Nanobody swaps against a response regulator receiver domain

The nanobody covers a surface of loops and neighboring helices, where acidic side chains and lysines lie among exposed hydrophobic groups. This surface belongs to a response regulator receiver domain-containing protein from Pseudomonadota, and the target sequence may be just one domain of that protein. All structures here are computed, so every effect on binding is a prediction and not a measurement.

Target sequence: MIGKMATKKILIVDDNEEVRNLIFLSLNMMSYDLYQAGDSDQATSQFEKQLPDLVVLDIMLPGDKSGLDLCAEFKKNGKHNCKIILLSAMSQPADISKGYDAGADAYITKPFSPMALIREIHKLAR

Starting nanobody: EVQLVESGGGQVETGGSLRLSCQASGSLSDFYRMAWFRQRPGKEREFVATIIISDGRTTYGSSVKGRFTISRDNAKSTVYLQMNSLKPEDTAVYYCYAAYRFSESWGQGTQVTVSS

Here is the predicted structure of the unmutated complex.
Amino acid sequence: MIGKMATKKILIVDDNEEVRNLIFLSLNMMSYDLYQAGDSDQATSQFEKQLPDLVVLDIMLPGDKSGLDLCAEFKKNGKHNCKIILLSAMSQPADISKGYDAGADAYITKPFSPMALIREIHKLAR
Amino acid sequence: EVQLVESGGGQVETGGSLRLSCQASGSLSDFYRMAWFRQRPGKEREFVATIIISDGRTTYGSSVKGRFTISRDNAKSTVYLQMNSLKPEDTAVYYCYAAYRFSESWGQGTQVTVSS
Repeated sequence: MIGKMATKKILIVDDNEEVRNLIFLSLNMMSYDLYQAGDSDQATSQFEKQLPDLVVLDIMLPGDKSGLDLCAEFKKNGKHNCKIILLSAMSQPADISKGYDAGADAYITKPFSPMALIREIHKLAR
Repeated sequence: EVQLVESGGGQVETGGSLRLSCQASGSLSDFYRMAWFRQRPGKEREFVATIIISDGRTTYGSSVKGRFTISRDNAKSTVYLQMNSLKPEDTAVYYCYAAYRFSESWGQGTQVTVSS
């Protein structure tokens, strides 16, 4: 038996189903347990239910909570160490700083390469 | 690159109505969804309303539900925000937003000012 028996859990939060599916298929070969959410309510439910090790989190979500709000909440209320990658088209230094102030472990600007995102996921989920 | 141009902003009294328009430079069928966000004075940009292009399904922020209506006209490549029963708290810069594969585009914003 090599290494841990527990598989890392990754939650992908983006309202665009095509983006979620592409990331899902790309990661499916990498021995992760993958979960998806399309809005802030689903993201909260999955976070509480699955206790993910890493969340990929789009900032601009439909609903009353943005990805920045969720990032802060998941970091504050998480009962486990959880890594968070924020996705956003907002690339000004002040926008990026707000992401890290909310507790993000990485901030990836759009448009992004799916492979670059997957490399960041692999790095942070170790 | 998709360009989004908002119009229809202005000054209106409490209880009044405005209709915002957002014209896209391409076909609406190129997008997954379009939306309106707003930035109130001293606040972060917040969600207002969205429409899923493929099926027309809409979602609203709780502070505007029942007062605002998002709609579209595919022939004009335009999305609208009908704003009724306006309150001073609705004063903001309103931004049009479009999401497409791996990217998003924003308009430059249009000011809405609701006087008491």

Numbering runs sequentially along each chain, without an antibody numbering scheme. In the starting model, the binder's CDR1 meets the target's Asp15 and Asn16, while CDR3 reaches a hydrophobic patch and Lys110. The binder's framework covers the target's loop from Met60 to Asp64 and forms a salt bridge with its Lys98. Every swap is made in the binder, on the baseline, which is the best design so far and begins as the starting nanobody.

Design 1. Of the two, the baseline and the variant with Phe102Ile and Glu104Ile, the better predicted binder is the baseline. Both positions are in CDR3. The binder's Phe102 rests against the target's Val19, Leu22 and Pro114, while Glu104 forms a salt bridge with the target's Lys110 and a hydrogen bond to its Ala89 backbone. The variant cannot be placed reliably. Isoleucine has neither the broad ring nor the charge, and either loss could be responsible.

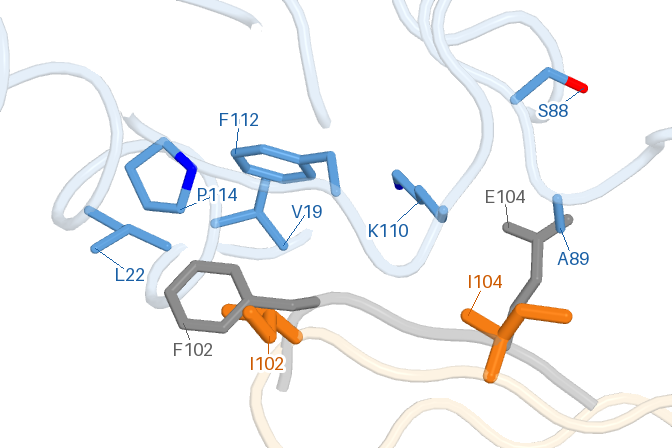
Phe102Ile and Glu104Ile, with old side chains in gray, new ones in orange and target residues, including Val19, Leu22, Lys110 and Pro114, in blue. In every panel, a dashed line is a polar contact in that particular model; the description keeps to bonds found in a majority of the models.

Design 2. Predicted affinity after Tyr100Pro and Phe102His is reduced. The binder's Tyr100, in CDR3, only grazes the target's Asn16, and the variant has no dependable modeled position. Histidine offers a smaller, more polar ring to a hydrophobic patch, while proline restricts the loop's backbone. The two effects cannot be separated here.

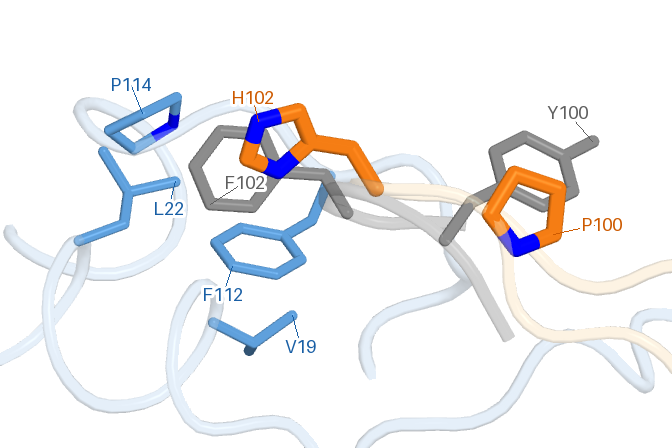
Tyr100Pro and Phe102His, shown with the target's Val19, Leu22, Phe112 and Pro114.

Design 3. Versus the baseline, the Tyr32Lys variant is predicted to be the weaker binder. In CDR1, Tyr32 lies against the target's Asp15 and Asn16 and forms a hydrogen bond to the Asp15 backbone. With lysine, the complex no longer models convincingly. A positive charge might seem to suit this acidic neighborhood, but it apparently cannot make up for the flat surface of a ring.

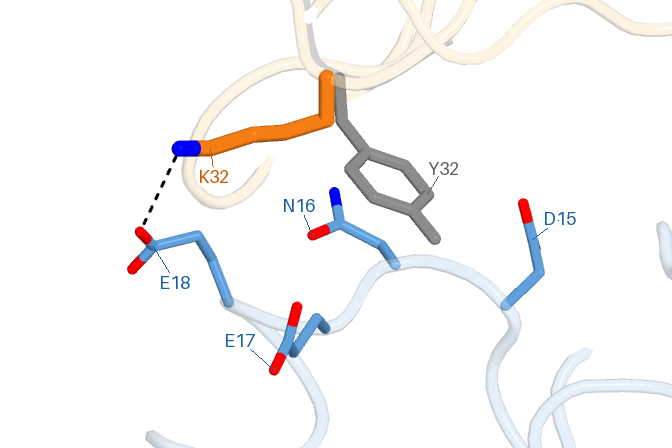
Tyr32Lys beside the target's Asp15, Asn16, Glu17 and Glu18.

Design 4. Between the baseline and the Ser103Asp variant, the prediction favors the baseline. The binder's Ser103, in CDR3, makes only a glancing contact with the target's Pro111, and the variant's placement is uncertain. The swap adds a negative charge next to Glu104 in the same loop, but the contacts do not explain the decline.

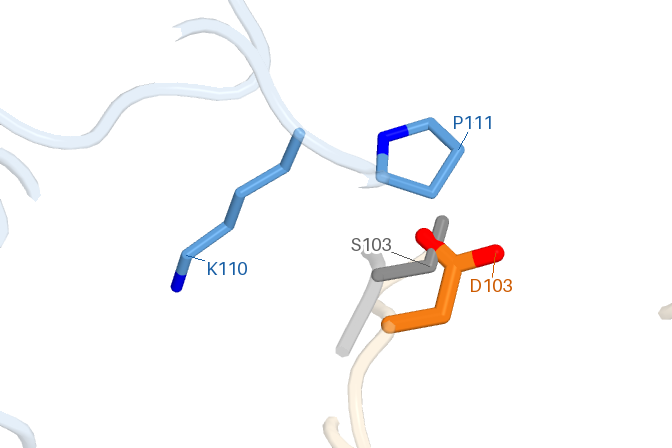
Ser103Asp near the target's Lys110 and Pro111.

Design 5. Computed affinity after Arg33Tyr and Arg101Phe is about unchanged, and the baseline stays. In CDR1, Arg33 forms a salt bridge with the target's Asp15 and a hydrogen bond to its Met60 backbone. The variant binds in a different orientation, with Tyr33 against the target's Leu22, Leu25 and Ser26 and hydrogen-bonded to Ser26. In CDR3, Arg101 brushes the target's Asn16, whereas Phe101 finds no lasting partner. Because the binder moves, the tie does not show that tyrosine can do the job of Arg33.

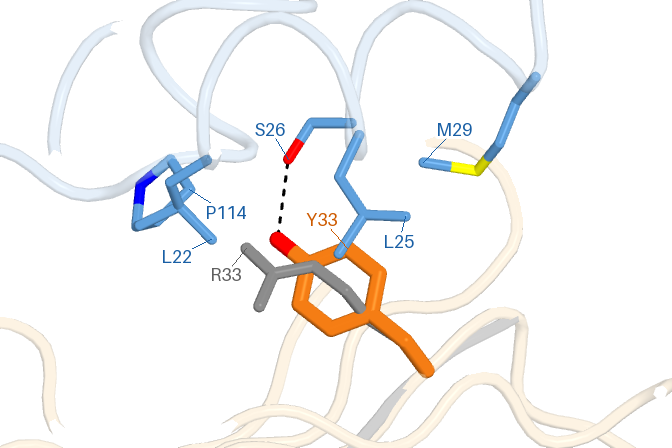
Arg33Tyr, with the old binder laid onto the new pose, near the target's Leu22, Leu25, Ser26 and Met29.

Design 6. Against the baseline, the variant with Arg33Met and Phe102Leu is expected to bind more weakly. No trustworthy arrangement emerges for it. Methionine is long like arginine but cannot form the salt bridge with the target's Asp15, and leucine offers less surface than phenylalanine to the target's hydrophobic patch. Either change, or both, may account for the result.

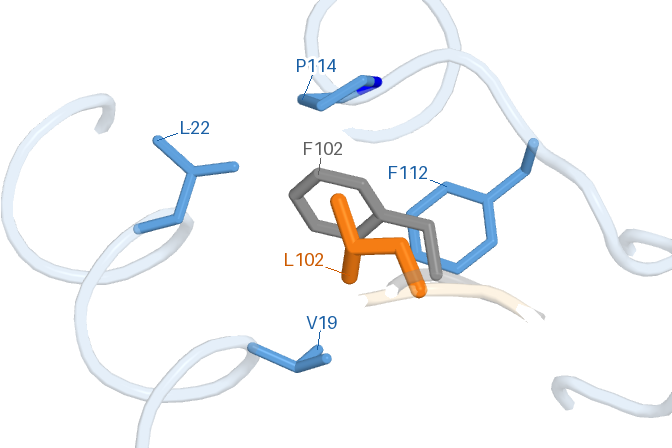
Phe102Leu, with the variant laid onto the earlier design's pose, beside the target's Val19, Leu22, Phe112 and Pro114.

Design 7. Of the baseline and the Tyr32Phe variant, neither is clearly the better predicted binder, so Tyr32 is kept. Phenylalanine still lies against the target's Asp15 and Asn16, but without a hydroxyl it loses the hydrogen bond to the Asp15 backbone. Together with the lysine result, this suggests that the ring matters more than the hydrogen bond.

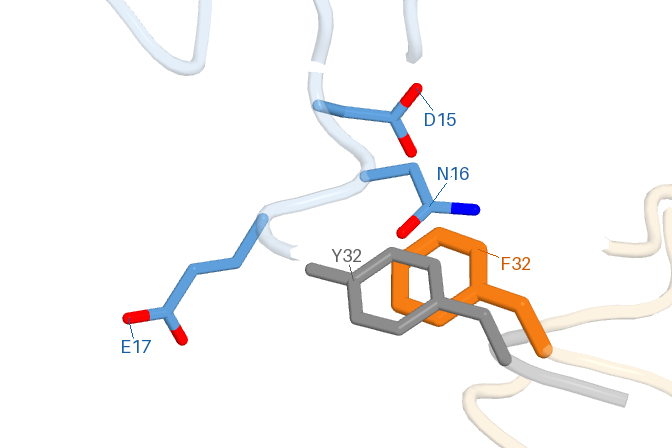
Tyr32Phe beside the target's Asp15, Asn16 and Glu17.

Design 8. Predicted affinity after Asp30Ser and Ala99Gly is improved, and this design becomes the baseline. Neither position 30 in CDR1 nor position 99 in CDR3 touches the target consistently, before or after. Elsewhere, the binder's Tyr32 shifts its hydrogen bond from the backbone of the target's Asp15 to the side chain. The binder's Arg33 gains contact with the target's Pro62, and Phe102 with the target's Phe112. Removing a negative charge near an acidic surface could help, as could a more flexible CDR3, but neither swap is tested alone.

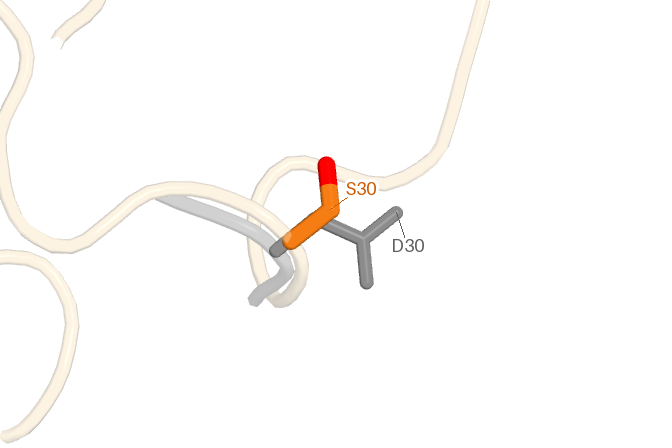
Asp30Ser, with no target residue close enough to be drawn.

Design 9. Versus the baseline, the variant with Tyr100Leu and Ser103Asp is predicted to be the stronger binder, and both swaps carry forward. Leu100 grazes the target's Asn16 just as tyrosine does, and Asp103 rests on the target's Pro111 as serine now does, so the contacts leave the gain unexplained. Ser103Asp alone is unfavorable in Design 4. Its effect may depend on the surrounding loop, or Tyr100Leu may outweigh a continuing cost.

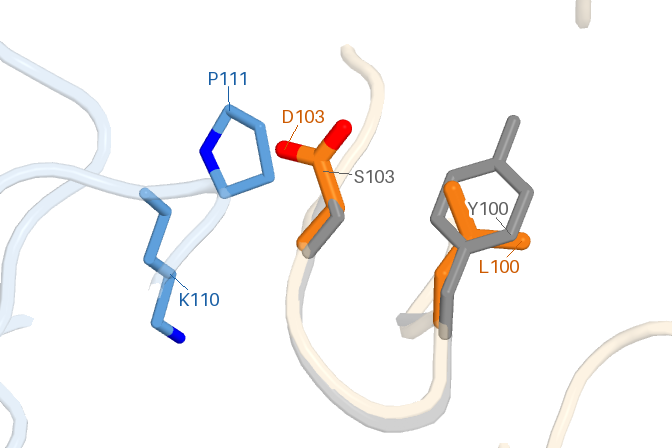
Tyr100Leu and Ser103Asp, shown with the target's Lys110 and Pro111.

Design 10. Between the baseline and the variant with Leu100Ile and Phe102Leu, the baseline is by far the better predicted binder. Its Phe102 contacts the target's Val19, Leu22, Phe112 and Pro114, and shares a backbone-to-backbone hydrogen bond with Phe112. Leu102 loses both Pro114 and that bond, while Ile100 loses the light touch on the target's Asn16. The binder's Arg101 gains a backbone hydrogen bond to Asn16, but Arg33 and Glu104 lose their close packing with the target's Pro62 and Lys110, respectively. Leucine probably fills the patch less well, though branching at position 100 may also disturb the loop.

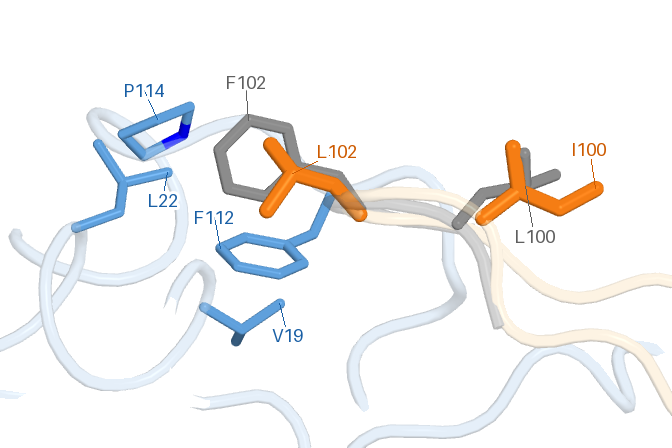
Leu100Ile and Phe102Leu, shown with the target's Val19, Leu22, Phe112 and Pro114.

Design 11. Modeled affinity after Tyr32Glu and Phe102Val is greatly reduced. The variant does not settle into a credible complex. Glutamate replaces the ring that lies on the target's Asp15 and Asn16 with a charge likely to repel Asp15. Valine is probably too short to span the patch that Phe102 covers, so both swaps are plausible causes.

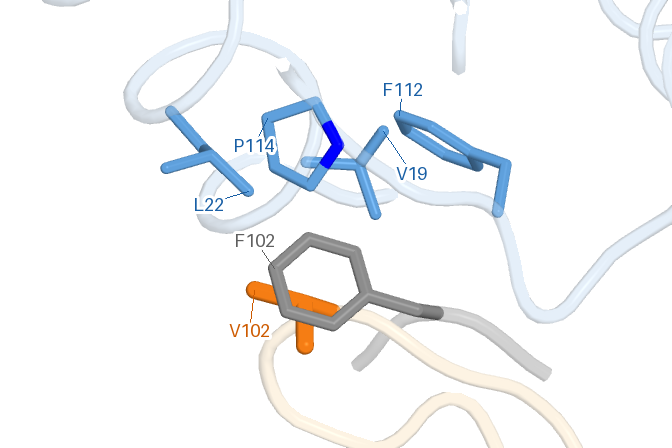
Phe102Val beside the target's Val19, Leu22, Phe112 and Pro114.

Design 12. Compared with the baseline, the variant with Thr50Trp and Asp103Tyr is expected to be a much weaker binder. The binder's Thr50, in CDR2, has no regular contact with the target, while Asp103 rests on the target's Pro111. The variant's binding position is unresolved. Tryptophan may crowd the nearby target loop from Met60 to Gly63, or tyrosine may be too bulky beside Pro111.

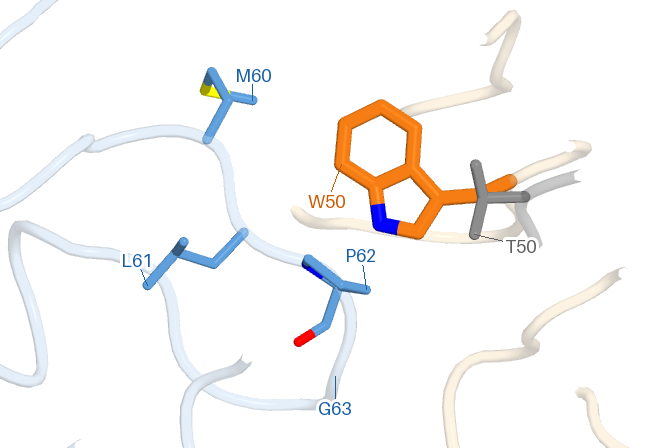
Thr50Trp near the target's Met60, Leu61, Pro62 and Gly63.

Design 13. Of the two, the baseline and the variant with Leu100Gly and Glu104Gly, the prediction strongly favors the baseline. Gly100 still brushes the target's Asn16, but Gly104 gives up the salt bridge with the target's Lys110 and only skims its Ala89. The binder's Arg45 gains contact with the target's Met90, while Arg33 loses the target's Pro62. Relief from the like charge of the target's Asp58, close to Glu104, is evidently not enough. The lost salt bridge and a looser loop may both contribute.

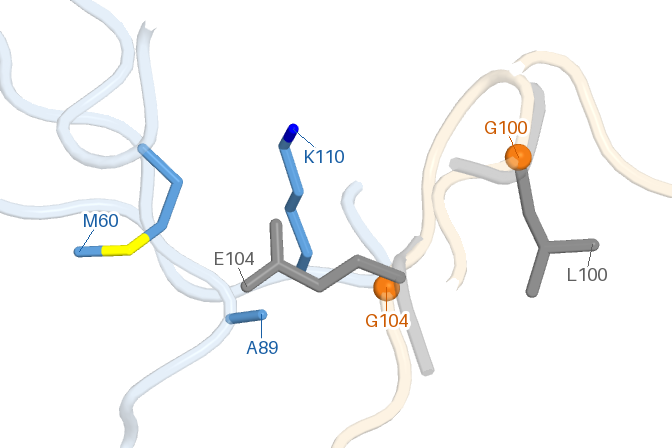
Leu100Gly and Glu104Gly, shown with the target's Met60, Ala89 and Lys110.

Design 14. Predicted affinity after Arg101Thr and Glu104Asp falls sharply. Like arginine, Thr101 lightly touches the target's Asn16, Glu18 and Val19. Asp104 keeps the salt bridge with the target's Lys110 and the contact with Ala89, and is no longer close to Asp58, but its shorter side chain stops nestling against Lys110. The binder's Phe102 also loses the target's Val19, and Arg33 loses its Pro62. Glutamate's reach may matter, as may the positive charge of Arg101 near the target's Glu18.

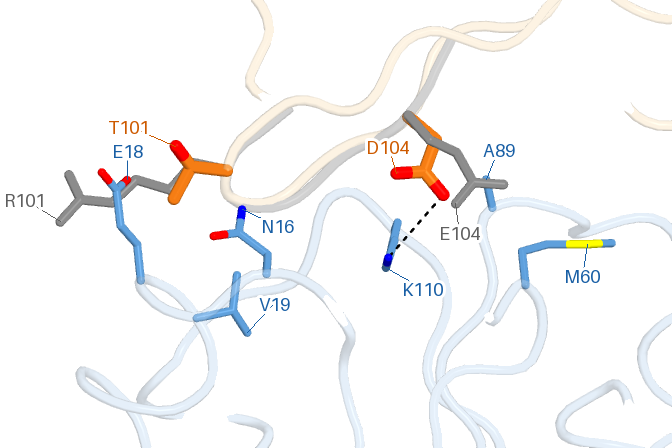
Arg101Thr and Glu104Asp, shown with the target's Asn16, Glu18, Val19, Ala89 and Lys110.

Design 15. Versus the baseline, the Tyr97Gln variant is predicted to be the stronger binder, and it becomes the baseline. At the start of CDR3, Tyr97 has no persistent contact with the target, whereas Gln97 just reaches the target's Met60. The binder's Arg33 loses its contact with the target's Pro62, which therefore seems dispensable. The gain belongs to this single swap, though the contacts say little about why. A slimmer, flexible side chain may leave more room around Met60.

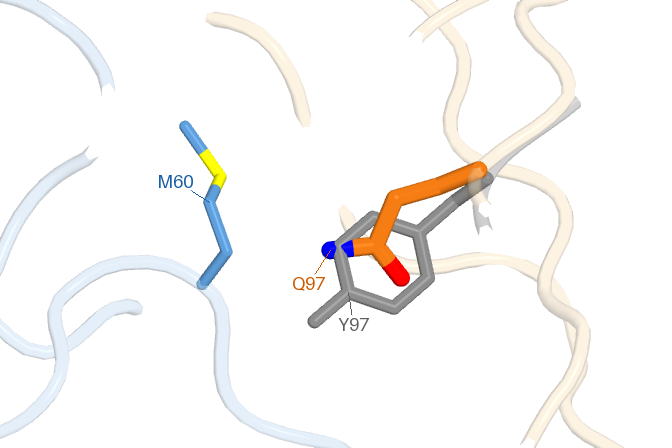
Tyr97Gln beside the target's Met60.

Design 16. Between the baseline and the variant with Arg101Leu and Phe102Tyr, the baseline is the far better predicted binder. The variant cannot be positioned with any certainty. Leucine removes a positive charge near the target's Glu18, and tyrosine adds a hydroxyl where Phe102 meets the target's hydrophobic patch. Either could be costly.

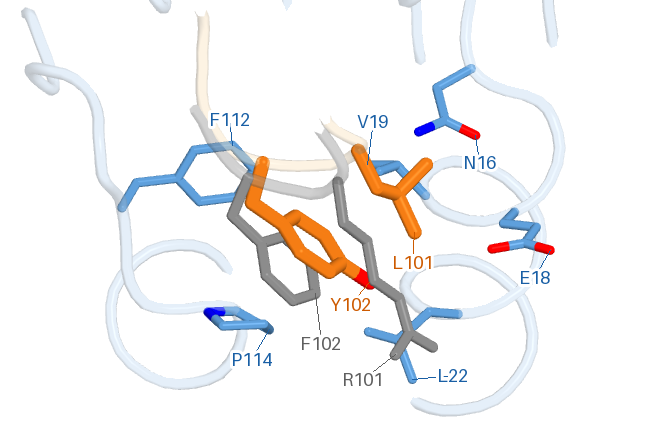
Arg101Leu and Phe102Tyr, with the variant laid onto the earlier design's pose, near the target's Glu18, Val19, Leu22, Phe112 and Pro114.

The best design overall is Design 15, which carries Asp30Ser, Tyr97Gln, Ala99Gly, Tyr100Leu and Ser103Asp. It is predicted to bind far better than the starting nanobody, and its interface is modeled with confidence.

Final nanobody: EVQLVESGGGQVETGGSLRLSCQASGSLSSFYRMAWFRQRPGKEREFVATIIISDGRTTYGSSVKGRFTISRDNAKSTVYLQMNSLKPEDTAVYYCQAGLRFDESWGQGTQVTVSS

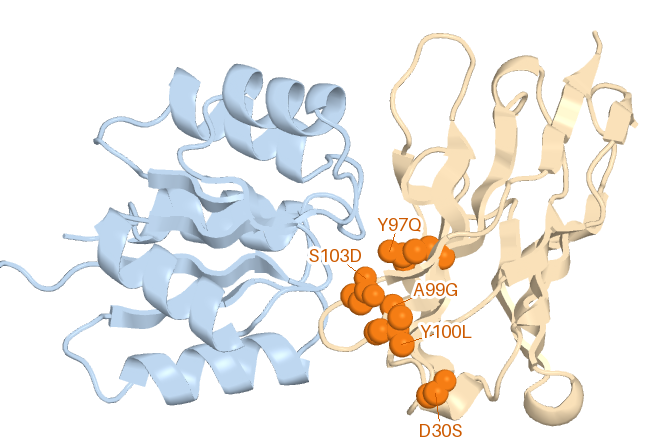
The whole final complex, with the target in pale blue, the binder in pale orange and the side chains that differ from the start as orange spheres.

The predictions favor a binder that keeps phenylalanine at 102, spanning the target's Val19, Leu22, Phe112 and Pro114, and glutamate at 104, reaching the target's Lys110. Every design that replaces either is predicted to bind less well, although each also carries a second swap. At the target's Asp15, they favor an aromatic ring at binder position 32, with tyrosine and phenylalanine about equal, while Arg33 supplies the salt bridge in this orientation.

The framework contributes too, although these positions are untested. The binder's Phe37, Arg45 and Trp106 surround the target's Met60, and Phe47 covers its Pro62 and Gly63. The binder's Ser62 forms hydrogen bonds with the target's Asp64, and Glu44 pairs with its Lys98.

The predicted gains come from positions with little or no direct contact: Gln97 alone, Ser30 with Gly99, and Leu100 with Asp103. The predictions argue against a charge at 32, a smaller or more polar side chain at 102, and a shorter or uncharged one at 104. They also disfavor adding bulk at 50 and 103 together.